Shaping a nanobody against the bacterial toxin RelE

The target, the addiction module toxin RelE: MIPKPNFTLIFAPEIIAHLRAIDKKYHNLIRETIAEQLSYTPLEITRNRKPMEQPAPFSATWELRFGSQNCFRVFYEVNTVEQTVLILAIGVKDREILLIGGEEVEL

The starting nanobody (VHH): EVQLVESGGGLVQAGGSLRLSCAASGFQFRFSAMGWYRQAPGKQRVVVASIRPTNITNYANSVKGRFTISRDNAKNTVYLQMNSLKPEDTAVYYCARSTLFPRKGGISWGQGTQVTVSS

Predicted structure:
């Protein structure tokens, strides 16, 4: 039996557009990795997950890194009271450039 | 289209209280970080308080213990309860919405509401 997740995953509506900018062949990998990495211990620092270093006041977001050459990025926040993980953005690193929804972004 | 409409400003004596409201539309409020900024005449607009989608809050040191930010996701509204007001709190207060990944113009602003604290 698979144990019940500690956290419920909630996807922001913008995620649909973010995924459309990523080749469909990666969509299952991305969804499975999010479920695997974020449903149980989303606040544990690992090689794949850490808090972002961007400064306050909007700096409390976490980052999940995975895939070939760690090219995929998932940005999330955790609500420990409601036991939810808000999935806020999905992107891909192309060289030194982070793309979200096909557009270059800076953190 | 993002719209942020502030209300609740006014004239109040030192030591008094005001509650600001900001009605939001045109974006996914539940997934946005919201904040209050203020700008005194001739000064830069500065952050007063912020609240994340997860209800984690931050405050400028000058307002800690006196001001409380909160949000109501069902009403798409963010609030600023201002207690123990001082003349130095006099400013235009702006509701703000920030995206996780701001680009040029990554903060959306309301028109502002004037708060005046008399001695």
């Amino acid at each position: 039996m698979i144990p019940k997740p500690n956290f419920t995953l909630i996807f922001a509506p913008e995620i649909i557009a973010h995924l459309r900018a990523i080749d469909k062949k990666y969509h299952n990998l991305i969804r499975e990795t999010i479920a695997e990495q974020l449903s149980y211990t989303p606040l544990e620092i690992t090689r794949n997950r850490k808090p972002m270093e961007q400064p306050a006041p909007f700096s409390a977001t976490w980052e999940l890194r995975f895939g070939s050459q760690n090219c995929f990025r998932v940005f999330y926040e955790v609500n420990t009271v409601e036991q939810t993980v808000l999935i806020l953005a999905i992107g891909v690193k192309d060289r030194e450039i982070l793309l979200i929804g096909g557009e270059e972004v800076e953190l | 289209e993002v719209q942020l409409v502030e209300s609740g400003g006014g004239l109040v004596q030192a030591g008094g209280s005001l509650r600001l409201s900001c009605a939001a539309s045109g974006f996914q409020f539940r997934f946005s970080a919201m904040g209050w900024y203020r700008q005194a005449p001739g000064k830069q607009r500065v952050v007063v308080a912020s609240i994340r989608p997860t209800n984690i809050t931050n405050y400028a040191n000058s307002v800690k213990g006196r001001f409380t930010i909160s949000r109501d996701n069902a009403k798409n509204t963010v609030y600023l309860q201002m207690n123990s007001l001082k003349p130095e709190d006099t400013a235009v207060y702006y509701c703000a919405r920030s995206t996780l990944f701001p680009r040029k113009g990554g903060i959306s602003w309301g028109q502002g509401t004037q708060v005046t604290v008399s001695s």

The site on RelE centers on strands carrying hydrophobic F75, L86 and L88 beside acidic E77. Around them lie a helix bearing P13 and E14, a loop running through P57, F58 and T61, and the tail residues V105 and L107. The nanobody meets this surface with its three binding loops, CDR1, CDR2 and CDR3. Residues are numbered sequentially along each chain, not by an antibody scheme.

All structures and binding effects here come from computation rather than experiment. Each variant is made from the best design so far, called the working design, and is compared with it.

1. T54L replaces a CDR2 threonine that rests against target E77, V78 and N79. The mutation is predicted to diminish binding, and the variant has no reliable bound pose. The larger leucine may not fit against this strand.

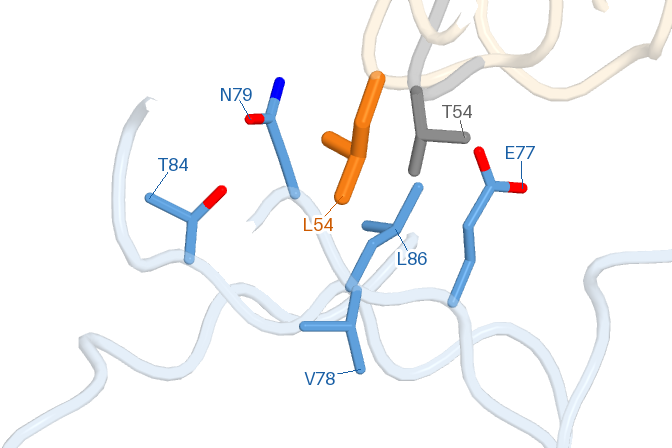
T54L beside target E77, V78 and N79, with the old side chain in gray, the new one in orange and target residues in blue. Only one of the repeated predictions is pictured each time, with dashes for its possible hydrogen bonds; the discussion ignores those that don't recur across predictions.

2. F101Y adds a hydroxyl to a CDR3 ring that touches target F75, V105 and L107. Predicted binding is about the same, so the working design keeps F101. The tyrosine stays on target F75 but trades the tail for A89 and I100. Elsewhere, binder P53 and P102 gain contacts while binder S50 leaves target P57, and these exchanges may roughly cancel.

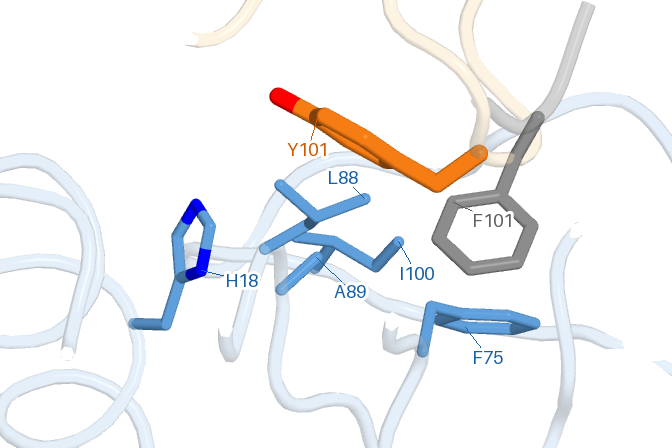
F101Y near target F75, A89 and I100, with the old binder laid onto the new pose.

3. S50M, R52F and N58L make CDR2 more hydrophobic. Binder S50 lies against target P57, which binder N58 only grazes. Binder R52 touches target A60, hydrogen-bonds to T61 and forms a salt bridge with E77. The result is a large predicted loss, with no trustworthy pose. Losing the arginine's polar bonds is a plausible cause, though the three mutations cannot be separated.

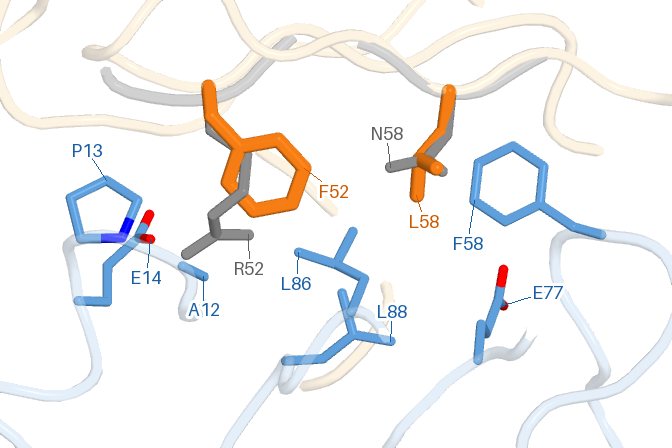
R52F and N58L with target P13, F58, E77 and L86, the old binder overlaid on the new pose.

4. M34S shortens a CDR1 methionine that only brushes target F58. This is predicted to diminish binding and leaves the pose uncertain. So slight a contact does not explain the loss. This position usually faces a nanobody's core, so methionine may support the loop from within.

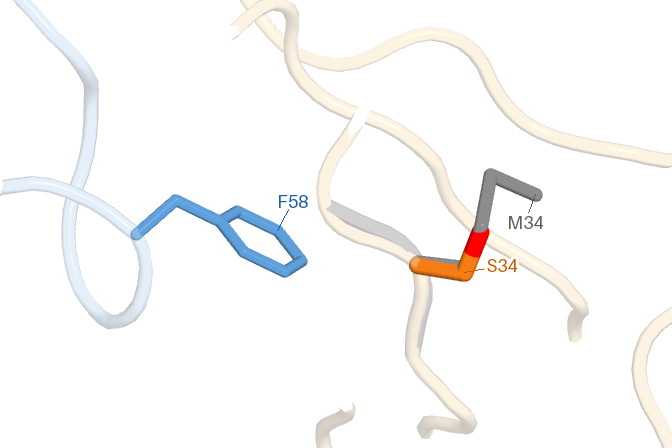
M34S and target F58, with the old binder laid onto the new pose.

5. S50M, R52Y and F101Y alter the serine on target P57, the arginine bonded to target T61 and E77, and the ring between target F75 and the tail. A large predicted loss follows, and the nanobody cannot be placed with confidence. Because F101Y alone is about neutral, suspicion falls on the CDR2 pair.

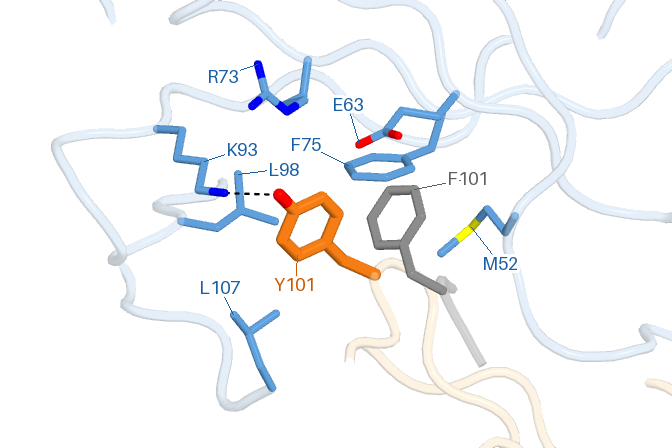
F101Y with target M52, F75 and L107, the old binder overlaid on the new pose.

6. T54D, L100F and R103S span CDR2 and CDR3. Binder T54 sits on target E77, V78 and N79, binder L100 nestles among target T61, F75 and L88, and binder R103 has no lasting partner. Together the mutations are predicted to diminish binding sharply. No dependable pose emerges. Charge repulsion from target E77 and crowding around the new phenylalanine are both possible.

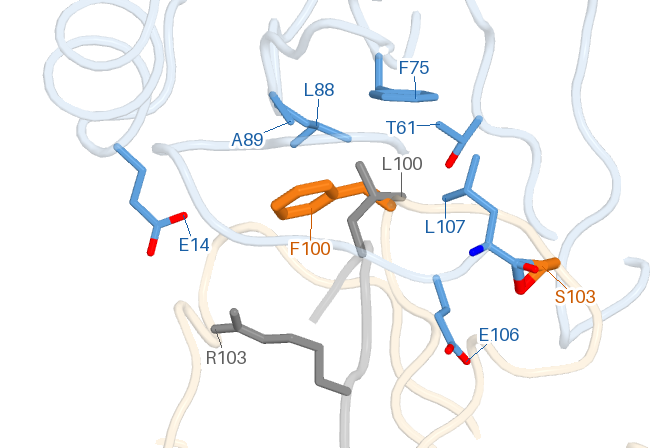
L100F and R103S with target T61, F75, L88 and E106.

7. Q28T and R30S in CDR1 accompany T99P in CDR3. Binder Q28 leans on target P13, binder R30 skims target I10, and binder T99 makes no steady contact. The variant shows a predicted gain and becomes the working design. T28 stays on target P13 and adds a hydrogen bond to E14. Binder P53 reaches target E77, the T54 backbone bonds to target N79, and F101 meets target M52, although R52 packs less closely on target E77. The added bonds may help, as may a proline stiffening CDR3, but no single mutation can be credited.

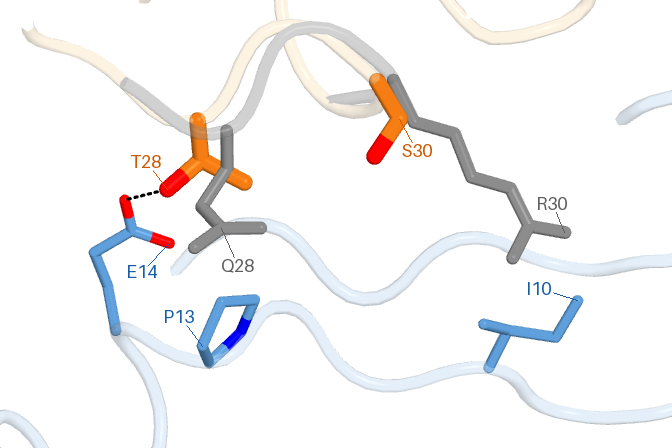
Q28T and R30S beside target I10, P13 and E14.

8. P53S, S98L and P102A replace a CDR2 proline on target E77 and L86, a CDR3 serine on target F58, and a CDR3 proline on target P55. The combination is predicted to boost binding, and all three carry forward. S53 hardly reaches the old partners, but L98 lies on target P57. A102 touches target P55 and F58 and makes a backbone hydrogen bond to Q54. Binder P99 and R52 also gain contacts with this target loop, while the bonds to target E14 and N79 lapse. A closer fit to the loop may explain the gain: alanine, unlike proline, has a backbone NH to donate.

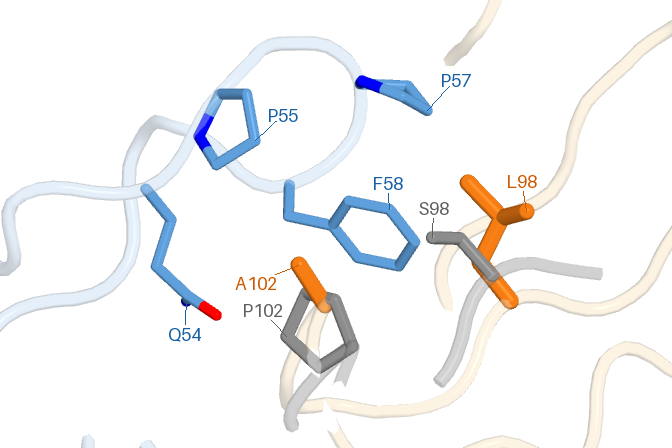
P102A and S98L with target Q54, P55, P57 and F58.

9. F31I changes a CDR1 ring surrounded by target I10, F11, A12, P13, L86 and L88. The predicted loss is large. Of those partners isoleucine retains only A12, while binder T28 leaves target P13 and binder A102 loses its bond to target Q54. A smaller, branched side chain apparently cannot cover the patch that a flat ring spans.

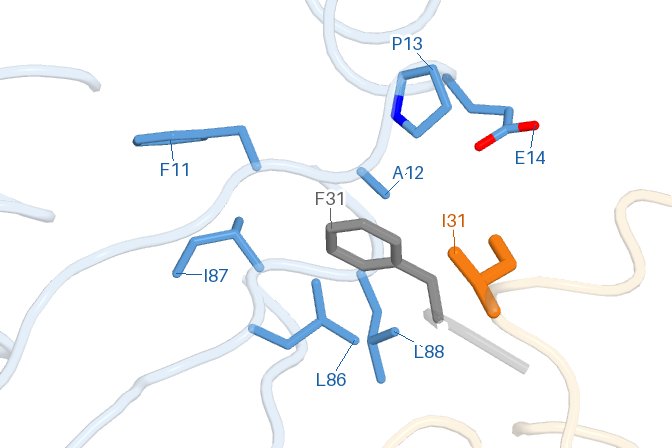
F31I among target F11, A12, P13, L86 and L88.

10. T54D, now alone, puts an acid in place of the threonine on target E77, V78 and N79. It is predicted to diminish binding greatly. The aspartate keeps only target N79. Binder R52 shifts toward target S59, losing A60 and its hydrogen bonds to P57 and T61. A negative charge beside target E77 is probably repelled and may also disturb the arginine.

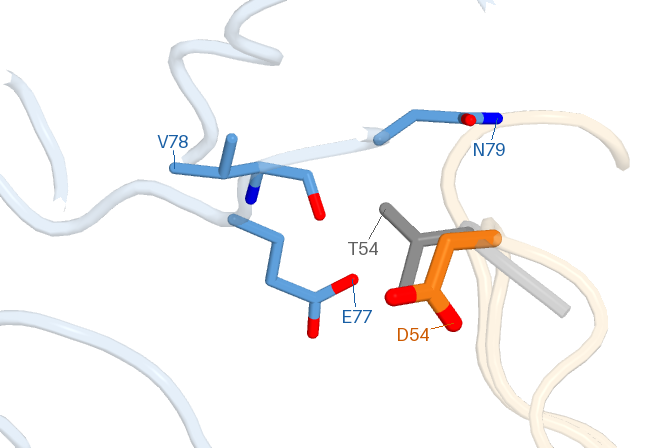
T54D beside target E77, V78 and N79.

11. S53P restores proline where the serine makes only glancing contact with target E77 and L86. This brings a predicted gain, and the working design adopts it. P53 settles against both residues, and binder L98 adds target F58. The ring probably fills space and steadies CDR2, which suggests that variant 8 gains in spite of P53S.

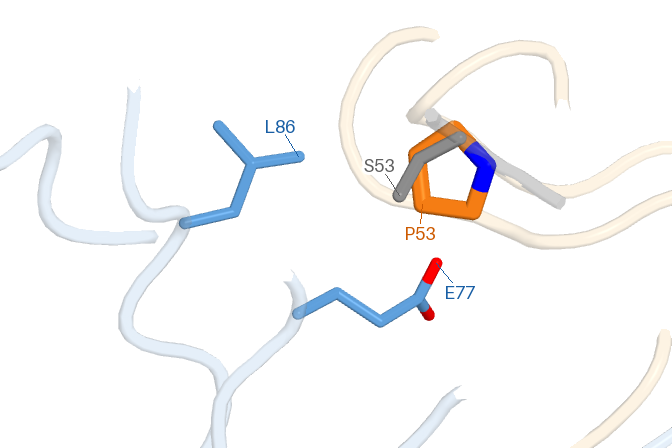
S53P beside target E77 and L86.

12. F31Q, L100Y and F101Y add polar groups at three hydrophobic positions. Binder F31 covers the patch around target A12. Binder L100 touches target T61, F75 and L88, with its backbone bonded to Q54. Binder F101 lies among target M52, F75, L98, I100, V105 and L107. The variant suffers a large predicted loss and has no reliable pose. Since F101Y makes little difference in variant 2, the other mutations are the likelier causes.

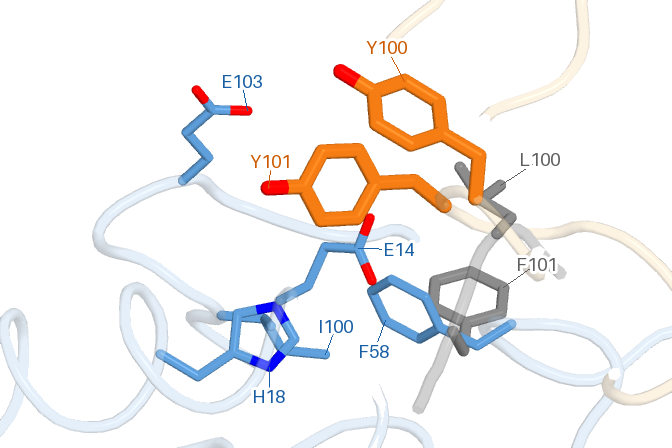
F101Y and L100Y with target E14, H18, F58 and I100, the old binder laid onto the new pose.

13. L98F enlarges the CDR3 leucine resting on target P57 and F58. The outcome is a predicted loss. Phenylalanine keeps both partners, but the backbone of binder L100 no longer bonds to target Q54. The extra bulk may nudge CDR3 out of position.

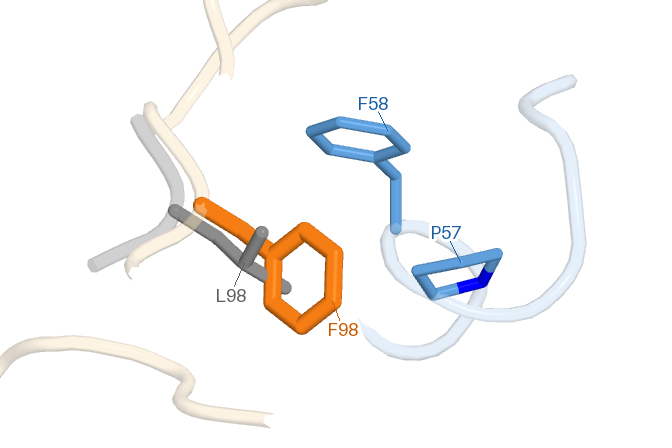
L98F against target P57 and F58.

14. P99Y, L100V and A102F rework CDR3. Binder P99 touches target F58, L100 sits among target T61, F75 and L88, and A102 lies on target P55 and F58. The last two also bond to target Q54 through their backbones. These mutations are predicted to diminish binding severely, and no convincing pose remains. Two new aromatic rings could crowd the target loop, and valine may be too short to replace leucine.

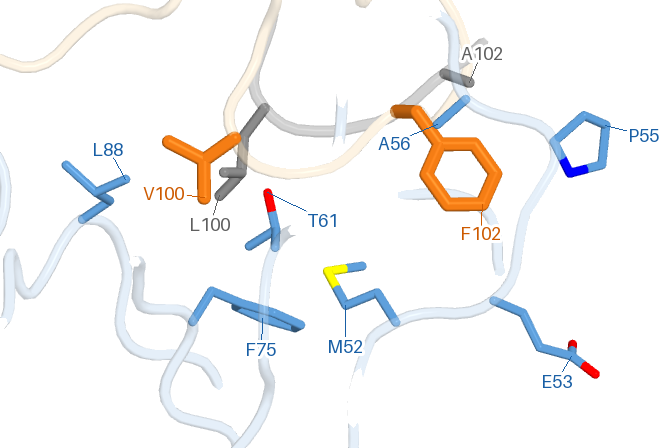
L100V and A102F with target P55, T61, F75 and L88.

15. T54A trims a threonine that now hydrogen-bonds to target E77 and also touches V78, N79 and L86. It is predicted to boost binding and joins the working design. Alanine keeps contact with target E77 and N79. Binder R52 and N58 gain hydrogen bonds to target S59, and binder I56 takes over from R52 on target A60, while P53 leaves target L86. A smaller side chain seems to let CDR2 settle toward the target loop, outweighing the threonine's lost bond.

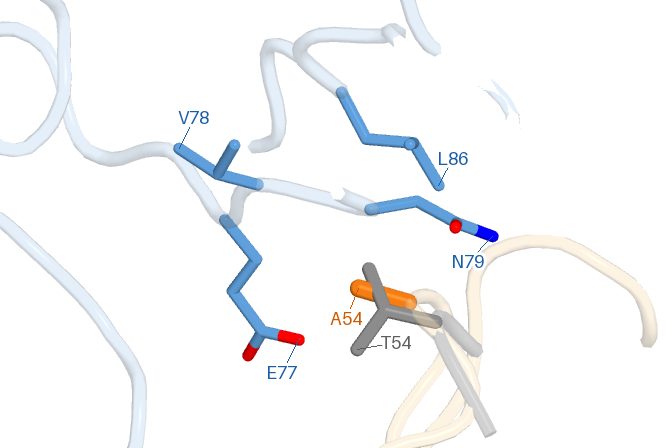
T54A with target E77, V78, N79 and L86.

16. R52N shortens the CDR2 arginine that lies on target F58, forms the salt bridge with E77, and hydrogen-bonds to T61 and the backbones of P57 and S59. A large predicted loss results. Asparagine touches target S59 and hydrogen-bonds to E77, but the salt bridge and the arginine's loop bonds are gone. Binder A54 and N58 lose contacts too, although S50 gains a bond to target P57. Linking loop and strand appears to need arginine's length and charge.

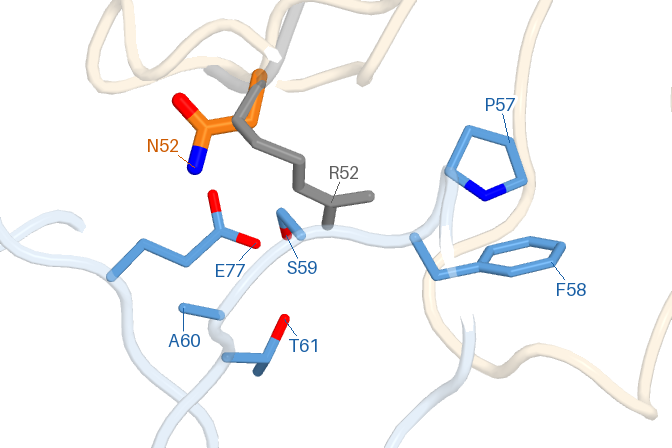
R52N with target P57, F58, S59, T61 and E77.

17. A54M, L98N and R103N change the alanine on target E77 and N79, the leucine on target P57 and F58, and an arginine that scarcely reaches target E106. The predicted loss is again large, with the pose unresolved. Methionine may overfill its space, and asparagine is a poor match for a nonpolar surface, but neither effect is isolated.

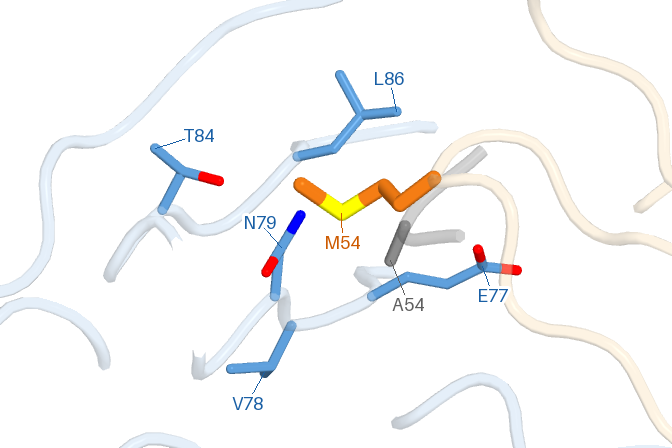
A54M beside target E77, V78, N79 and L86.

18. P53K swaps the CDR2 proline on target E77 for lysine. It is predicted to diminish binding sharply, leaving no credible pose. Although lysine could in principle pair with the glutamate, proline's compact, rigid shape seems to matter more.

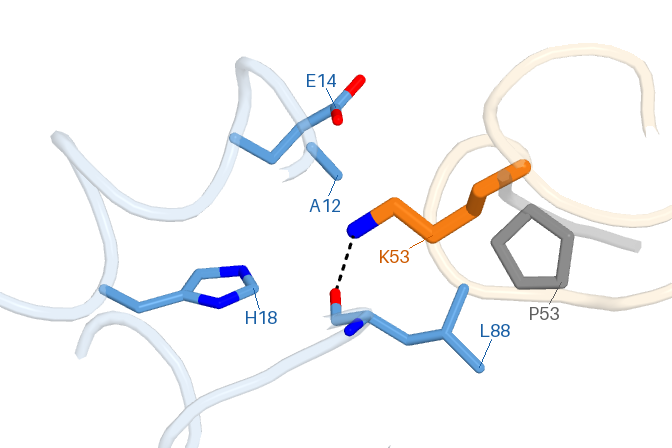
P53K with target A12, E14, H18 and L88, the old binder overlaid on the new pose.

The best design overall is variant 15: EVQLVESGGGLVQAGGSLRLSCAASGFTFSFSAMGWYRQAPGKQRVVVASIRPANITNYANSVKGRFTISRDNAKNTVYLQMNSLKPEDTAVYYCARLPLFARKGGISWGQGTQVTVSS

It differs from the start by Q28T, R30S, T54A, S98L, T99P and P102A. Together these give a large predicted gain and a confidently modelled interface.

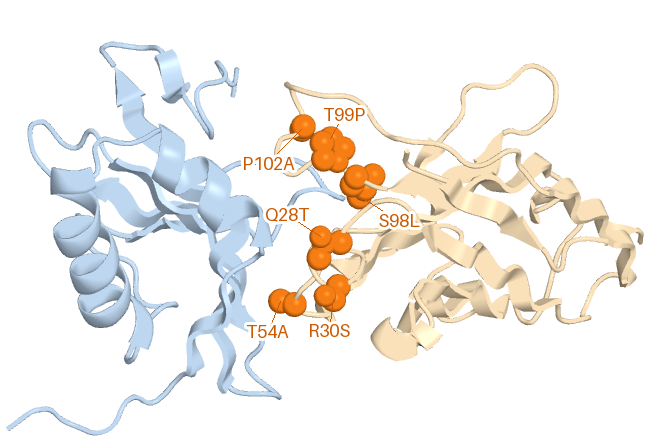
The final complex, with RelE in pale blue, the nanobody in pale orange and the side chains that differ from the start as orange spheres.

Against this face of RelE, the predictions favor hydrophobic anchors on either side of a polar network. Binder position 31 wants a broad ring such as phenylalanine over target I10 to P13 and L86. Position 52 wants arginine, which ties target E77 to the loop from P57 to T61. Next to it, CDR2 does best with proline at 53 and a small, uncharged alanine at 54.

In CDR3, the favored design places L100 and F101 around target F75, with tyrosine tolerated at 101 in the starting design. Binder L98, P99 and A102 fit around target P55, P57 and F58, and the CDR3 backbone bonds to target Q54. Those three residues, like binder T28 and S30, arrive in groups, so their individual worth is less certain.

The predictions argue against bulk or negative charge at binder position 54, lysine at 53, phenylalanine at 98, and shrinking F31 or R52. They also favor keeping binder M34, which seems to matter despite hardly meeting the target.